Designing a minibinder against an HPr family phosphocarrier protein

How does a small helical protein recognize a surface where greasy side chains sit among arginines and lysines? Nonpolar groups favor burial, while charges need water or a polar partner. That is the problem posed by our target, an HPr family phosphocarrier protein from Labrys.

The target sequence: MLDMDRTLTGKALLTNTIGLHARPSVKLTQLAKRFQSTIRLALEESGPWIDAKSPVKVMRARAPKGSMLYFNVSGPDDEAALAAILALIEDKFGEE

Our starting binder, 83 residues long: SDEDLLDIDYNELRDFVKDKAEEYLEEGNEEEFEEFMADMKEVIREIIEAAREQGNYEAERLYKKLLRLVDKLERKYYRKLNQ

Modelled complex:
Amino acid sequence: MLDMDRTLTGKALLTNTIGLHARPSVKLTQLAKRFQSTIRLALEESGPWIDAKSPVKVMRARAPKGSMLYFNVSGPDDEAALAAILALIEDKFGEE
Amino acid sequence: SDEDLLDIDYNELRDFVKDKAEEYLEEGNEEEFEEFMADMKEVIREIIEAAREQGNYEAERLYKKLLRLVDKLERKYYRKLNQ
């Protein structure tokens, strides 16, 4: 039996002042939508997992500054997708 | 230009704002309410501006209506705090 389950994982600490409020959530989801890969995020390593391409579901998480965001990415452009998302968060969503 | 803002689902965003405002009425956390509403107004104003830049009259009208809904929800919140 072949093991075809491959999921790229990553994590990033929220360091921007307002955390994952409405505008950072919109920026995250709009970036995620540019990739073919399935991208999911969670506030804990075990889940629950949220579709990172759904802006309102991401907004509902409202993770504060200091939260660790966990990502699972699967698809043909998974490395580029994860790298872009982690860079956006590291850049404090271009807001600071 | 950042045209992706118009891809947001209006109904989903409207329902989110209404749900959160109702939660704040129940919980009474004024500081979090004020921060949430200011954040939402900022995003909605950016959507309105993006709609104007694209000549999208329908989106502009729709999101201006949403901004008025936010103002109405704020007034409802403060009216109930003062009673």

Every structure here is computed, and every verdict on binding is a prediction rather than a measurement. Each variant is made from the best design so far, which I call the parent sequence.

We begin with I8Y and D19E. The binder's Ile8, in a loop, rests against target Val26, and its Asp19, in helix 1, forms a salt bridge with target Arg60. With these replacements, affinity is predicted to fall. No reliable bound structure emerges, so we cannot tell which is responsible.

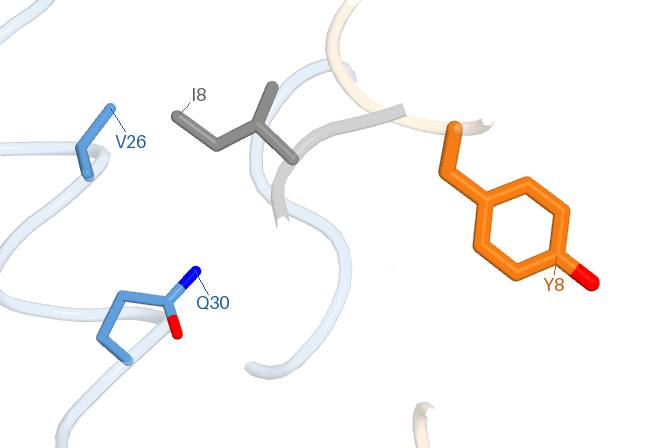
I8Y overlaid on the parent's pose near target Val26 and Gln30, with the old side chain gray, the new one orange and target residues blue. The close-ups each come from a single predicted structure, whose polar contacts are dashed; only those that persist from model to model count as bonds in the text.

Next come L13I and Y24D, both in helix 1. The leucine lies against target Met59, and the tyrosine grazes target Arg62. Relative to the parent sequence, the pair seems to disfavor the modelled complex. Its geometry is uncertain, though isoleucine and aspartate may both support a helix less well.

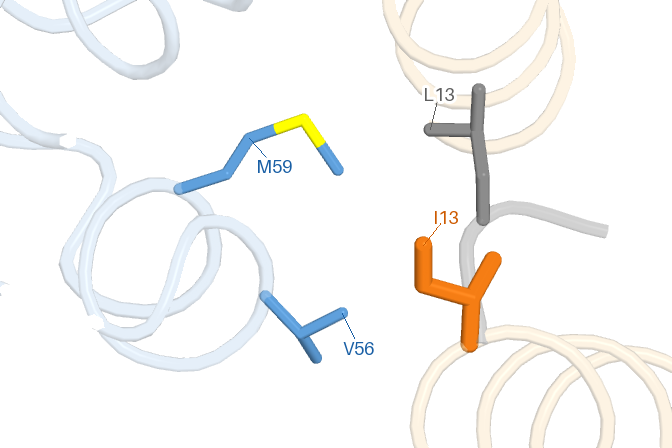
L13I beside target Val56 and Met59.

Now take D4V, L5P, D7N and E46H. In the binder's loop, Asp4 contacts target Gln30 and Arg34, while the leucine and second aspartate brush target Val26 and Lys33. In helix 2, binder Glu46 pairs with target Arg23. The predicted interface is plausibly less stable, with no dependable pose. Removing three acids near basic residues may be the cost.

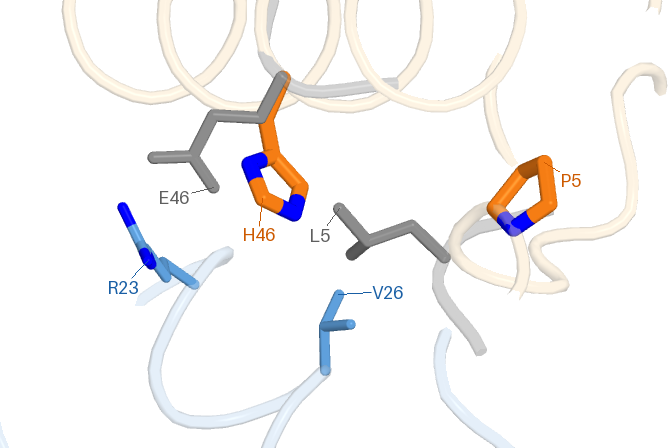
E46H and L5P overlaid on the parent's pose, with target Arg23 and Val26.

E12I and F36W replace a helix 1 glutamate lying against target Val56 and a helix 2 phenylalanine just reaching target Arg62. Predicted affinity decreases. The binder cannot be placed reliably, so contacts offer no explanation.

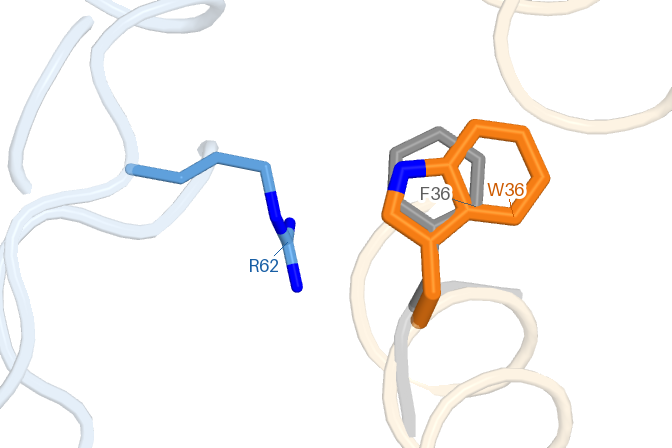
F36W overlaid on the parent's pose near target Arg62.

Consider D7I, Y24L, F36Y and E42A. The aspartate skims target Lys33, both rings skim target Arg62, and the glutamate, in helix 2, has no lasting partner. This combination appears to disfavor binding in the prediction. With four changes and an unsettled pose, the cause stays open.

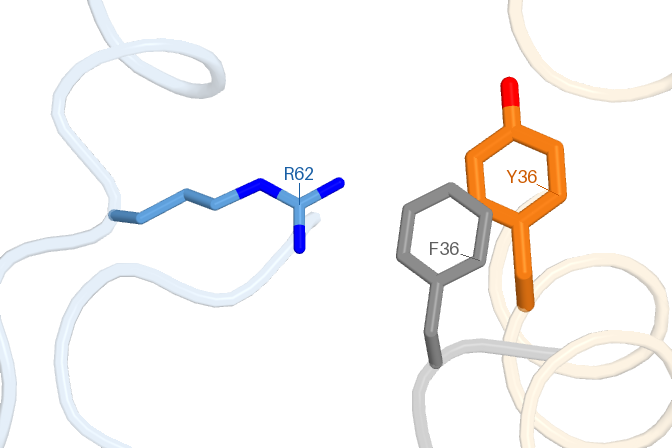
F36Y beside target Arg62.

Still working from the starting design, we try F16Y and E35F. The binder's Phe16, in helix 1, sits against target Val56, Met59 and Arg60, while its Glu35, in helix 2, makes no steady contact. The computed interface is plausibly far more stable, and this becomes the parent sequence. The binder shifts, its Tyr16 keeps the same three neighbors, and its Phe35 meets target Ile18 and His21. Covering that additional patch with a ring could explain the gain, but the new hydroxyl may contribute too.

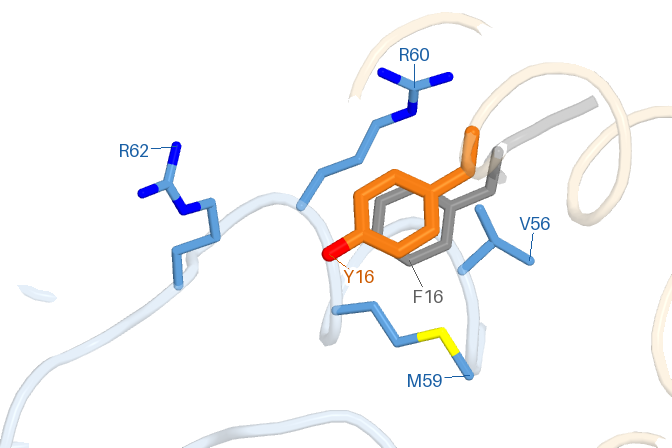
F16Y among target Val56, Met59, Arg60 and Arg62.

D19K and K20Y alter neighbors in helix 1. The aspartate pairs with target Arg60, and the lysine lies against target Arg62 despite their like charges. Affinity is expected to drop sharply, and no clear pose remains. A likely liability is turning a salt bridge into repulsion, although the two replacements are not separated here.

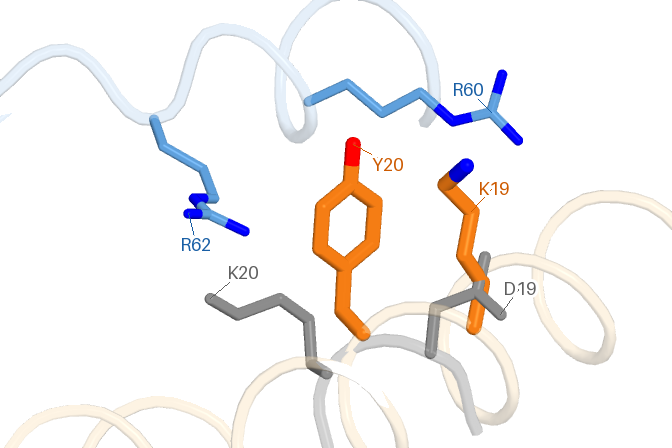
K20Y and D19K with target Arg60 and Arg62.

Our next variant combines L5G, Y16Q, F35L and E42P. The leucine lightly touches target Val26 and Gln30, the two rings cover the target patches around Met59 and Ile18, and the glutamate now bridges to target Arg23. Compared with the parent sequence, complex formation is predicted to be strongly disfavored. There is no trustworthy structure, but losing both rings and putting proline into a helix could each do harm.

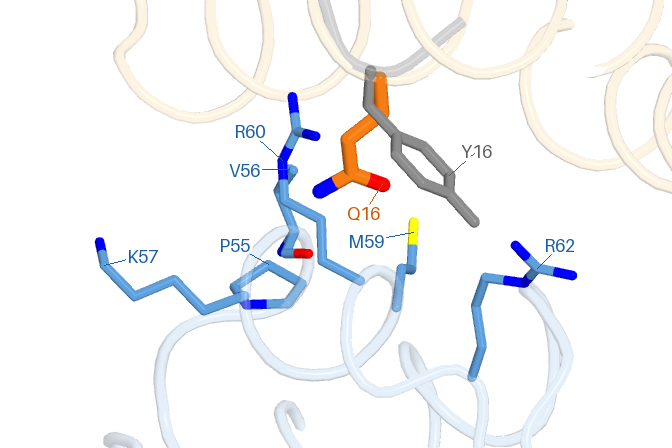
Y16Q overlaid on the parent's pose, with target Pro55, Val56, Lys57, Met59, Arg60 and Arg62.

What about M40Q and Y78R? The methionine, in helix 2, grazes target Ala22 and Met59, and the tyrosine, in helix 3, has no consistent target contact. The modelled interface looks much less stable, and its arrangement is unresolved. Such marginal contacts hardly explain that; perhaps the polar replacements disturb the binder's own packing.

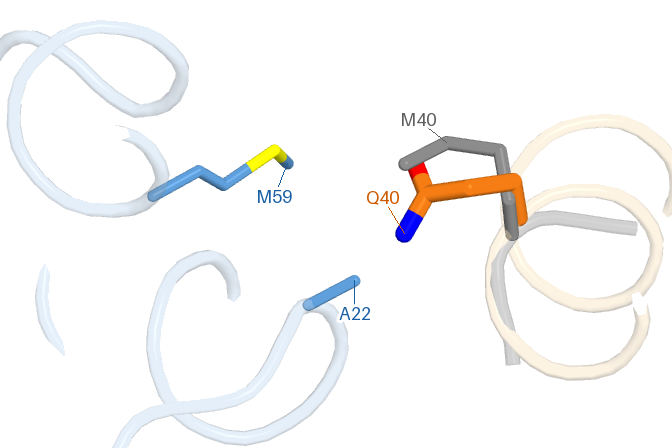
M40Q overlaid on the parent's pose near target Ala22 and Met59.

E12I returns, this time with F35R. The glutamate rests on target Val56, and the phenylalanine on target Ile18 and His21. With this pair, computed affinity falls steeply, leaving no credible pose. Arginine may suit a partly nonpolar patch on a basic surface poorly, though E12I has now appeared in two setbacks.

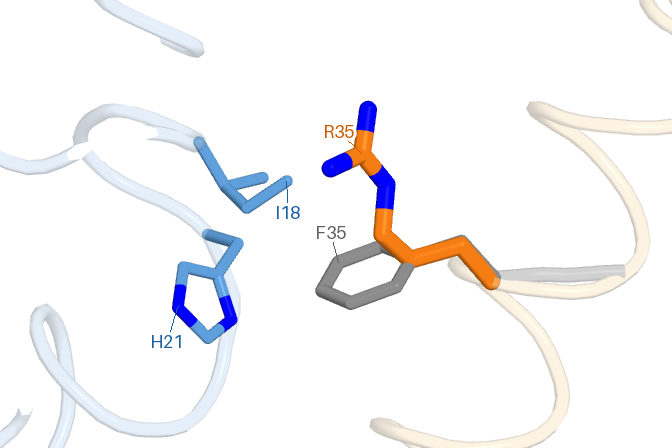
F35R overlaid on the parent's pose near target Ile18 and His21.

In D7E with L13Y, we replace an aspartate at the edge of target Lys33 and a leucine nestled against target Val56 and Met59. The modelled complex seems heavily disfavored relative to the parent sequence. I cannot read new contacts with confidence, but tyrosine may be too bulky for the leucine's place.

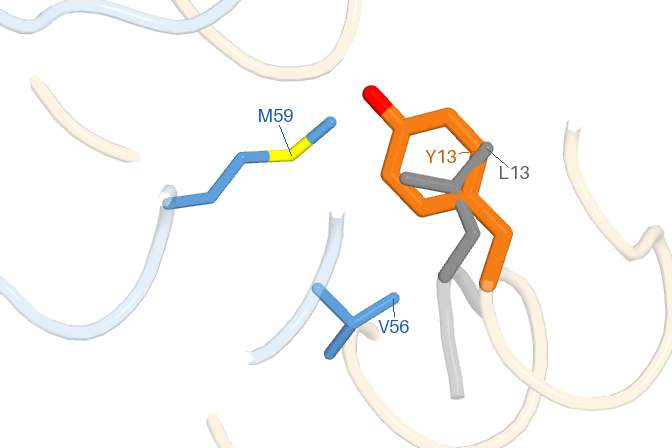
L13Y beside target Val56 and Met59.

Now we pair K20Y with V70I. The lysine holds its positive charge against target Arg62, and the valine, in helix 3, has no regular target partner. The predicted interface is plausibly more stable, and both replacements join the parent sequence. Binder Tyr20 lies against the arginine, presumably keeping contact without repulsion. Binder Ile70 stays off the interface, though it could act through the fold. Elsewhere, binder Asp7 gains a salt bridge to target Lys33, and binder Met40 settles onto target Ala22. In hindsight, D19K looks the likelier culprit in the earlier pairing.

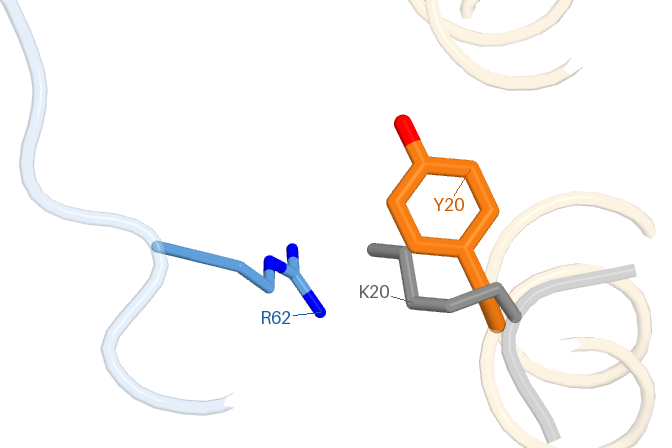
K20Y beside target Arg62.

Take D19E together with M40Q, where the aspartate bridges to target Arg60 and the methionine covers target Ala22. Affinity is predicted to decrease. Binder Glu19 keeps the bridge, but the glutamine only brushes target Ala22 and Met59. Lost nonpolar packing is a reasonable inference, and it fits both variants containing M40Q.

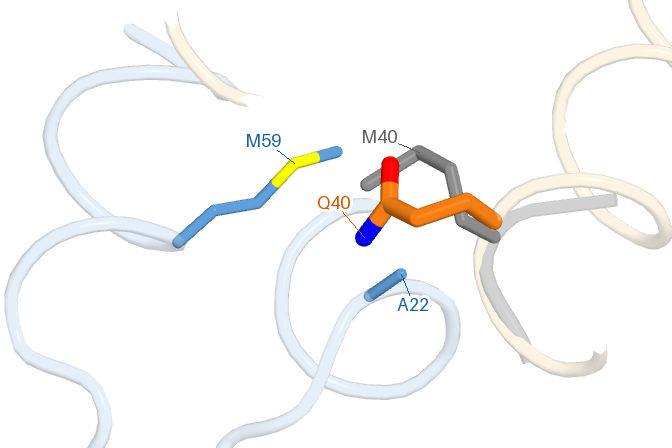
M40Q with target Ala22 and Met59.

Another variant combines D19E, Y24L, E32Q and E42A. On the binder, Asp19 pairs with target Arg60, the tyrosine skims target Arg62, the first glutamate has no steady partner, and the second bridges to target Arg23. Together these seem to favor complex formation in the prediction, and all four enter the parent sequence. Binder Glu19 retains its bridge, the other three make no lasting target contact, and binder Tyr16 gains a hydrogen bond to target Arg62. Yet the bridge from binder position 42 disappears, as do contacts from binder Glu23 to target Arg62 and binder Val43 to target Val26. The contacts alone do not explain the gain; glutamate, leucine and alanine may help steady the helices.

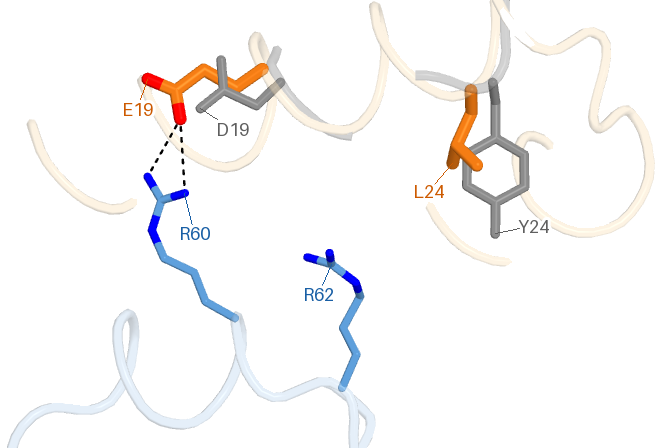
D19E and Y24L with target Arg60 and Arg62.

D15Q and Y20V change a helix 1 aspartate that just reaches target Arg60 and the tyrosine lying on target Arg62. The computed interface is plausibly less stable. The glutamine remains peripheral, while the valine hardly reaches its arginine. Binder Glu23 regains its bridge to target Arg62, but binder Tyr16 loses its hydrogen bond there. Valine is probably too short to stand in for the ring.

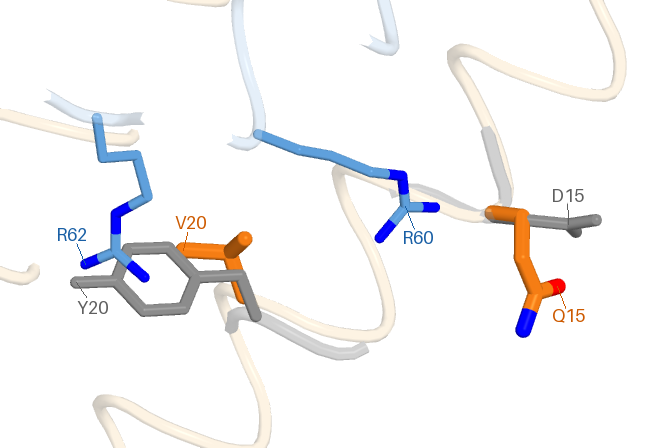
Y20V and D15Q with target Arg60 and Arg62.

Now consider L5T, I8W, Y20D and E46W. The leucine grazes target Val26 and Gln30, the isoleucine now rests on target Pro55, the tyrosine meets target Arg62, and the glutamate pairs with target Arg23. With these replacements, expected affinity falls a long way. The threonine loses contact, but binder Trp8 spreads over target Val26, Pro55, Val56 and Met59, binder Asp20 bridges to target Arg62, and binder Trp46 trades a salt bridge for contact with target Val26 and Gln30. Meanwhile, three links break: binder Glu12 to target Lys57, binder Leu13 to target Met59, and the hydrogen bond from binder Tyr16 to that methionine's backbone. The bulky newcomers may gain contacts at the expense of helix 1's fit.

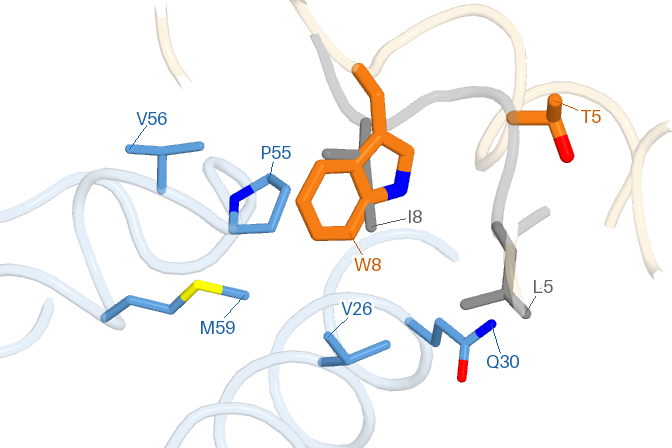
I8W and L5T with target Val26, Gln30, Pro55, Val56 and Met59.

The best design therefore carries F16Y, D19E, K20Y, Y24L, E32Q, E35F, E42A and V70I. It has a confidently modelled interface and is predicted to bind far better than the start.

Its sequence: SDEDLLDIDYNELRDYVKEYAEELLEEGNEEQFEFFMADMKAVIREIIEAAREQGNYEAERLYKKLLRLIDKLERKYYRKLNQ

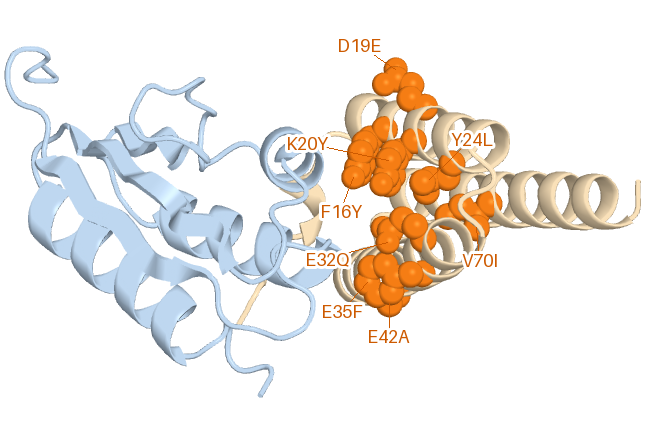
The final complex, with the target pale blue, the binder pale orange and side chains that differ from the start as orange spheres.

So what does this target want? Along binder helix 1, the predictions favor Leu13 and Tyr16 over target Val56 and Met59, acids at 12 and 19 facing target Lys57 and Arg60, and an uncharged ring at 20 against target Arg62. Along binder helix 2, they favor Phe35 on target Ile18 and His21, nonpolar residues at 40 and 43 on target Ala22, and an acid at 46 for target Arg23. Binder Asp39 hydrogen bonds to target His21 and the backbone of target Ala22, though neither it nor binder Val43 is ever varied.

Because replacements always come in groups, each preference is an inference. With that caution, the predictions argue against positive charges facing the target's arginines, against shrinking the interface rings, and against crowding helix 1 with bulk at binder positions 8 and 13.